# Mutating a minibinder against a putative 3-methyladenine DNA glycosylase

The target is the putative 3-methyladenine DNA glycosylase of Borreliella burgdorferi.

Target sequence: MDRYFFLQDATTVAKLLLGNLLIRKIDKEEIVTRIVETEAYMGITDSACHSYGGKITNRTSAMYRIGGYSYVYIIYGMHYMFNVVTADKNNPQAVLIRSVEPISPLLGEKSILTNGPGKLTKFLNIDLTFNKVDLIGNNELFLQRGLNLDFNIVCSKRININYAQESDINKLWRFYIKDNKFVSRR

Starting binder: MKRFVVTLPTKSTSNLFSEEEQLELAREALKKLKEALGDVDDDLEVLDSTTQAVAVKFIDKDGEDKIAYHYLVLRPGEVRVFILVRKAN

Structure prediction before any mutation:
Amino acid sequence: MDRYFFLQDATTVAKLLLGNLLIRKIDKEEIVTRIVETEAYMGITDSACHSYGGKITNRTSAMYRIGGYSYVYIIYGMHYMFNVVTADKNNPQAVLIRSVEPISPLLGEKSILTNGPGKLTKFLNIDLTFNKVDLIGNNELFLQRGLNLDFNIVCSKRININYAQESDINKLWRFYIKDNKFVSRR
Amino acid sequence: MKRFVVTLPTKSTSNLFSEEEQLELAREALKKLKEALGDVDDDLEVLDSTTQAVAVKFIDKDGEDKIAYHYLVLRPGEVRVFILVRKAN
């Protein structure tokens, strides 16, 4: 995927990322996963977004980079959240990767190791060393076009954003592959 | 969707497989799954390909149209082919 792909807005990128690969290389090992659930965070006007109101902190500064950079943060002192920054520089939108389908290593459809945003980062060994990384050309963590397969996309409310304004809570900015067993919540 | 893994020998040192290399690996992988999937024609219909994956259409042992998604993961001296199989509809 090129820079043009990531310059699109977060809702567009969140949908287009479904079915594509998130790949983690550690030494000679390659962990291959397929993205099956995403959430869009639409920047300074989105009360669920970390950049709401134009906030710039050491943490949120990652979101102001050009689309294609990562934004990784920790919650509850133990769970890493992996986001892909979207849109142009200084337009702080991002896509949260919420669930992935494991391809390599192969896990059964009942596996719960990758059906949640903190679970998938543990599975892929993603930590703060992958914050503010240009995912275009990174050799250790990168996105790759997956096979173009027929699937239906479900649009739903984002999860665990009760602190946001009601209008933003009601936005259907969580996207997932219908009937996929690795999606965190239907 | 049924899931398989097949390991094949390779001399390749690059994950950048041509479509022709991917299709050859897919044929060899499907041949090793003969008991589960049946004999597969040499002329596989390619539905999509990337640098590391290929999707082919085939007819299984029960005469049903299936799609096999092959994801190719290179390791020293071998390629692991991760295969997802579903009905073609």

Every structure and binding effect described here is computed, not measured.

## Step 1: Val73Arg and Phe82Ile

With Val73Arg and Phe82Ile, the binder is predicted to bind far more weakly than the starting design. Originally, binder Val73 grazes the target's Glu30, Val32 and Ser104, while binder Phe82 rests on target Ile103, Ser104 and Leu106. The variant has no reliable pose, so crowding by arginine and loss of aromatic packing are only possible causes. The start remains the working design.

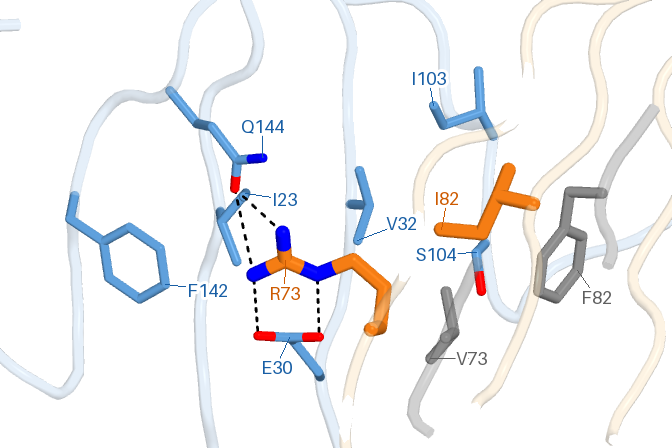
Phe82Ile and Val73Arg, with old side chains gray, new ones orange and target residues blue, including Glu30, Val32, Ile103 and Ser104. Each close-up shows one of several predicted models, with close polar atoms joined by dashes; the text counts only contacts that most of the models share.

## Step 2: Asp48Tyr and Phe82Leu

Should the binder carry Asp48Tyr and Phe82Leu, its predicted affinity falls sharply. Binder Asp48 normally forms a salt bridge with target Arg145 and a hydrogen bond to the backbone of target Asn148. Tyrosine removes that charge and leucine removes the ring at position 82, but the new contacts cannot be modelled confidently. Neither mutation is kept.

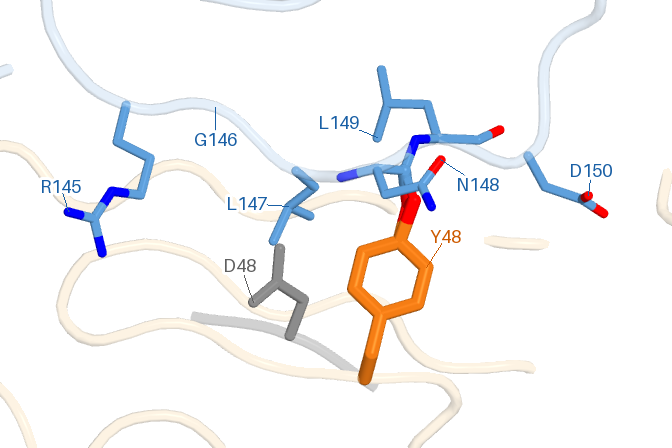
Asp48Tyr beside the target loop from Arg145 to Asp150.

## Step 3: Val54Ile

Due to Val54Ile, the modelled interaction is slightly reinforced. On the binder's third strand, valine and isoleucine alike only brush target Leu147, so the contacts do not explain the gain. Ile54 joins the working design.

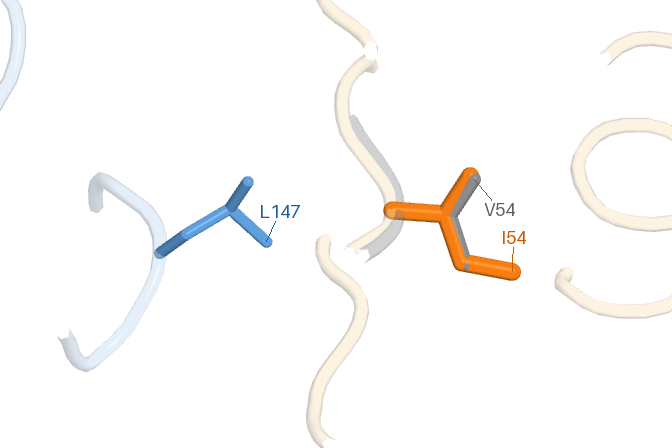
Val54Ile with target Leu147.

## Step 4: Arg3Phe and Thr50Ile

The predicted effect of Arg3Phe and Thr50Ile on binding is a large reduction. On the binder's first strand, Arg3 pairs with target Glu101 and hydrogen-bonds to the backbone of target Pro102. Phenylalanine can do neither, and lies against target Ile103, Ser104 and Leu106. Binder loop position 50 touches target Arg145 either way. Losing polar side chains may be the cost, though neither mutation is isolated. Both are dropped.

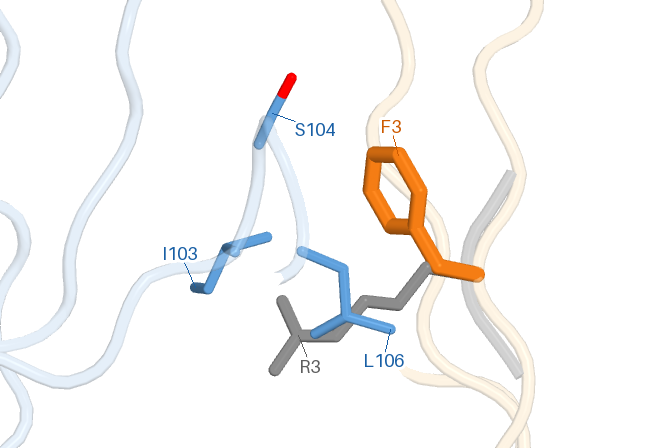
Arg3Phe with target Ile103, Ser104 and Leu106, the old binder overlaid on the new pose.

## Step 5: Val5Ala and Ala53Tyr

The prediction for Val5Ala with Ala53Tyr is strongly affinity-reducing. Binder Val5 scarcely reaches target Leu106, whereas binder Ala53, on the third strand, sits against target Leu147. A tyrosine ring may not fit where that methyl group does, but there is no dependable pose to check. The working design stands.

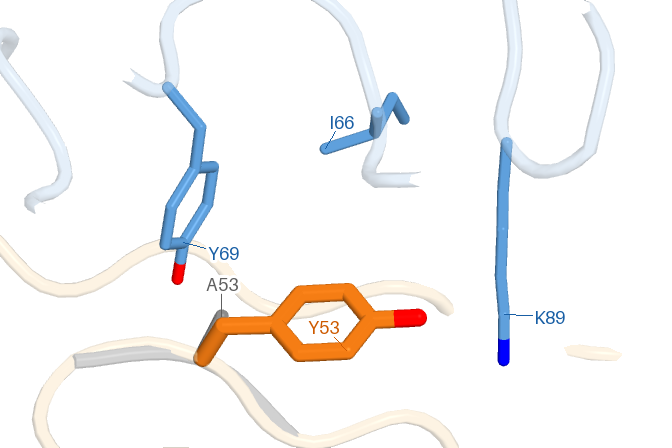
Ala53Tyr with target Ile66, Tyr69 and Lys89, the old binder overlaid on the new pose.

## Step 6: Arg3Lys and Asp48Gln

With Arg3Lys and Asp48Gln, the binder is predicted to bind far more strongly than the working design. Lys3 keeps touching target Leu106 but gives up the bonds to target Glu101 and Pro102. On the second strand, Gln48 loses the salt bridge to target Arg145, yet hydrogen-bonds to the side chain of target Asn148 as well as its backbone.

Nearby, binder Leu47, Thr50 and Gln52 gain contacts with target Leu149, Gly146 and Arg145, respectively. A closer fit along this target loop plausibly outweighs the lost charge pairs. The mutations share the credit, and both are carried forward.

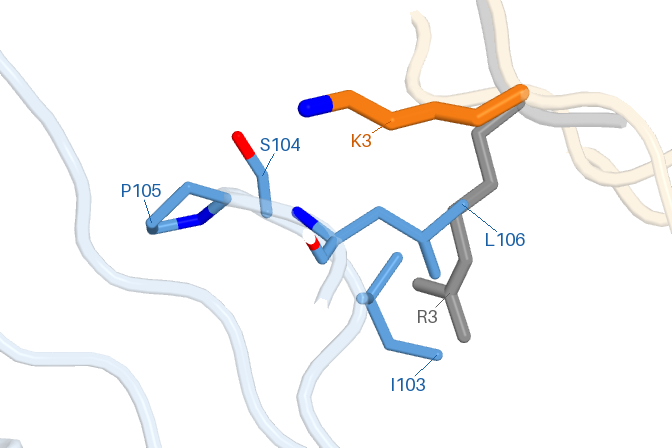
Arg3Lys with target Ile103 through Leu106, the old binder overlaid on the new pose.

## Step 7: Gln48Glu and Gln52Asn

Should the binder carry Gln48Glu and Gln52Asn, its affinity is expected to fall. Glu48 bonds to the target backbone at Asn148 and Leu149 but loses the bond to the Asn148 side chain. The shorter Asn52, in a binder loop, keeps target Gln144 and lets go of Arg145. The glutamines may offer a better combination of reach and hydrogen-bond donors, and both stay.

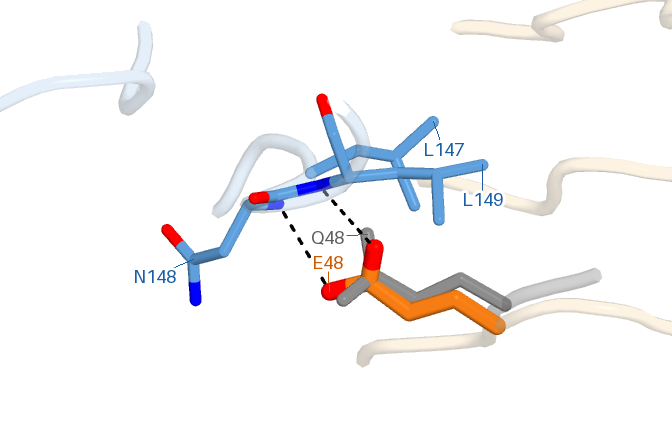
Gln48Glu with target Leu147, Asn148 and Leu149.

## Step 8: Lys3Arg and Gln52Ala

Under Lys3Arg and Gln52Ala, the computed interaction is essentially undisturbed. Arg3 restores the salt bridge to target Glu101, while Ala52 loses the packing and backbone hydrogen bond at target Arg145. These changes may cancel, or each may matter little. Neither is adopted.

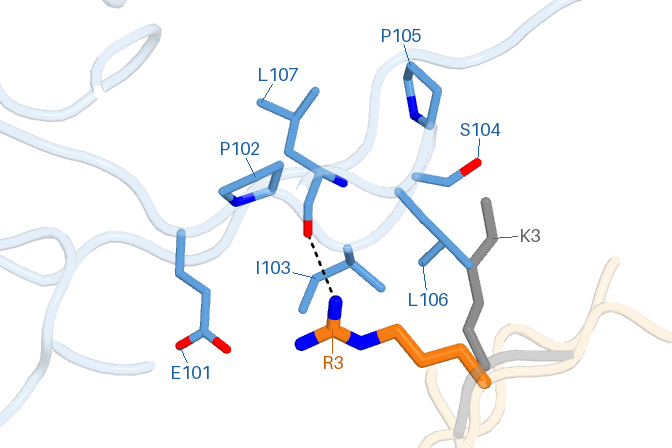
Lys3Arg with target Glu101 through Leu107.

## Step 9: Tyr71Phe and Leu72Phe

Judged against the working design, the predicted effect of Tyr71Phe and Leu72Phe is about neutral. On the binder's fourth strand, either ring at position 71 covers target Leu21, Ile103, Gly146 and Leu147, suggesting that the hydroxyl is dispensable. Binder position 72 bonds to target Gln144 through its backbone, which both residues supply. The working design is unchanged.

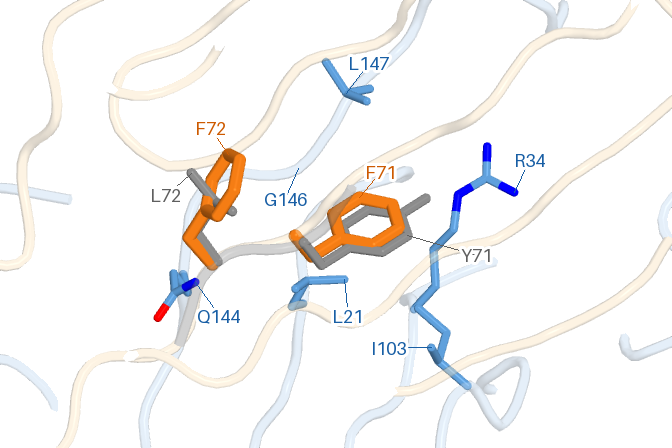
Tyr71Phe and Leu72Phe with target residues including Leu21, Ile103, Gln144 and Leu147.

## Step 10: Lys3Arg and Gln52Tyr

Lys3Arg with Gln52Tyr is predicted to be affinity-reducing. Arg3 again pairs with target Glu101, and Tyr52 lies against target Gln144 and Arg145 without glutamine's hydrogen bond. This variant differs from that of step 8 only at position 52. Alanine lacks the bond too, so tyrosine's bulk or shape is the likelier problem. The pair is set aside.

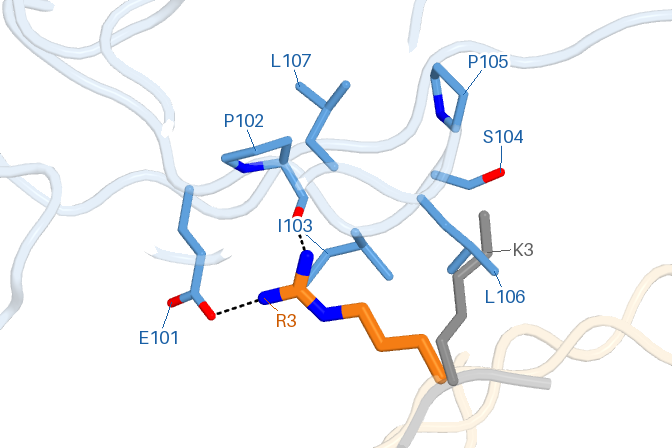
Lys3Arg with target residues including Glu101, Pro102 and Leu106.

## Step 11: Ala53Ile and Arg75Tyr

With Ala53Ile and Arg75Tyr, the binder is expected to bind far more weakly. In the working design, Ala53 nestles against target Gly146 and Leu147, and fourth-strand Arg75 forms a salt bridge with target Glu30. The variant cannot be placed reliably. Crowding at position 53 would agree with step 5, although the lost charge could contribute. Neither mutation is kept.

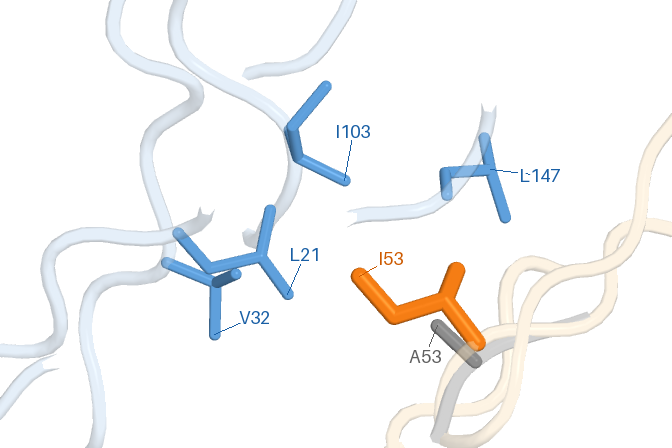
Ala53Ile with target Leu21, Val32, Ile103 and Leu147, the old binder overlaid on the new pose.

## Step 12: Tyr69Glu and Phe82Tyr

Should the binder carry Tyr69Glu and Phe82Tyr, its predicted affinity rises. On the fifth strand, Tyr82 preserves the ring's packing against target Val32 and Ser104 and adds a hydrogen bond to target Glu30. On the fourth, Glu69 retains target Leu147 but loses Leu149. Binder Arg75 and Arg80 also gain bonds to the target backbone, although Arg75 nears the like-charged target Lys25. The new hydroxyl is a plausible cause, but it is not tested alone. Both mutations enter the working design.

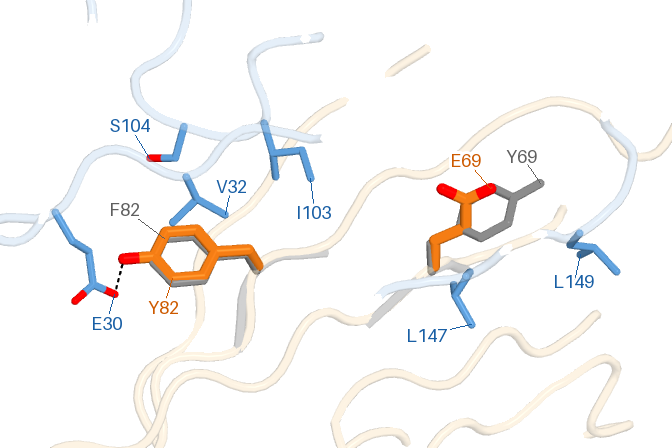
Phe82Tyr and Tyr69Glu with target residues including Glu30, Val32, Ser104, Leu147 and Leu149.

## Step 13: Tyr71Phe and Arg75Tyr

Tyr71Phe and Arg75Tyr leave the modelled interaction about as strong as before. Phe71 again preserves the ring's contacts. Tyr75 trades the salt bridge with target Glu30 for a hydrogen bond and leans on target Lys25, so relief of repulsion may offset lost bonds to the target backbone. This tolerance points toward Ala53Ile as the trouble in step 11, though the backgrounds differ. The working design stands.

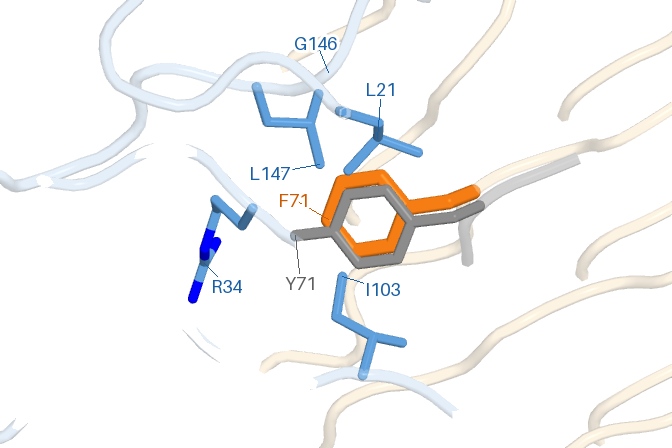
Tyr71Phe with target Leu21, Arg34, Ile103, Gly146 and Leu147.

## Step 14: Leu47Ile and Gln52Leu

The computed effect of Leu47Ile and Gln52Leu on binding is a reduction. On the second strand, Leu47 rests against target Leu149, which Ile47 only skims. Leu52 keeps target Gln144 but loses Arg145, and binder Gln48 loses its bond to the side chain of target Asn148. Together the mutations appear to loosen the hold on this loop, and both are dropped.

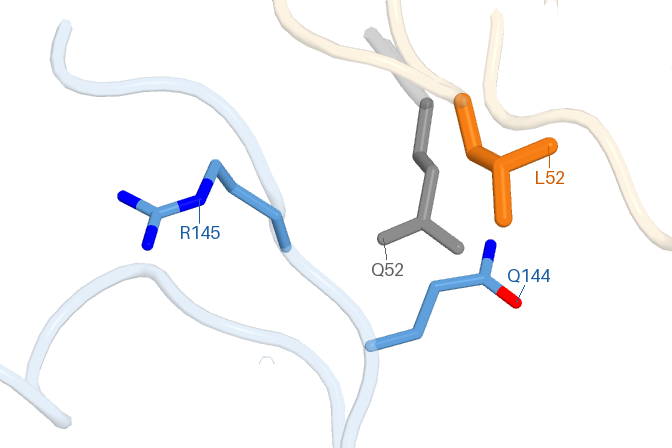
Gln52Leu with target Gln144 and Arg145.

## The design with Arg3Lys, Asp48Gln, Val54Ile, Tyr69Glu and Phe82Tyr

The working design from step 12 is the best overall. It is predicted to bind far more strongly than the start, and its interface is modelled with confidence.

Final binder: MKKFVVTLPTKSTSNLFSEEEQLELAREALKKLKEALGDVDDDLEVLQSTTQAIAVKFIDKDGEDKIAEHYLVLRPGEVRVYILVRKAN

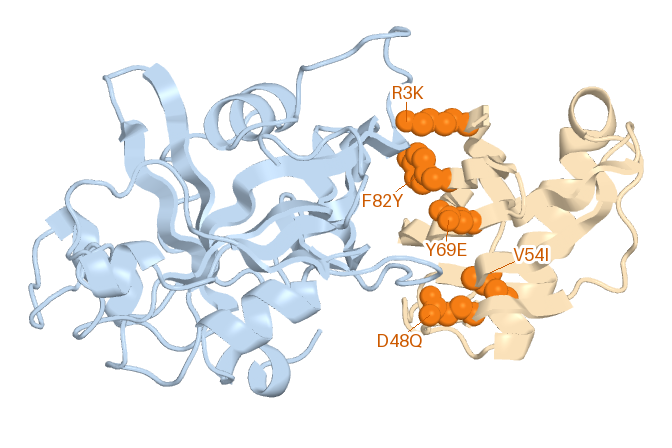
The whole final complex, with the target pale blue, the binder pale orange and side chains that differ from the start as orange spheres.

## What this target wants from a binder

The predictions favor a close fit along target Gln144 to Leu149. The binder supplies it with leucine at 47, hydrogen bonds from Gln48, Thr50 and Gln52, and a small alanine at 53. At binder position 71, either tyrosine or phenylalanine covers the hydrophobic patch of target Leu21, Ile103 and Leu147. The favored designs also have a positive residue at 3 beside target Leu106, and the best has a tyrosine at 82 that reaches target Glu30.

Since most mutations come in pairs, the cautions are inferences. The predictions argue against bulk at binder position 53, aromatic rings at 3, 48 or 52, and aliphatic replacements for the ring at 82. They favor preserving packing while adding well-placed hydrogen bonds, even at the price of a salt bridge.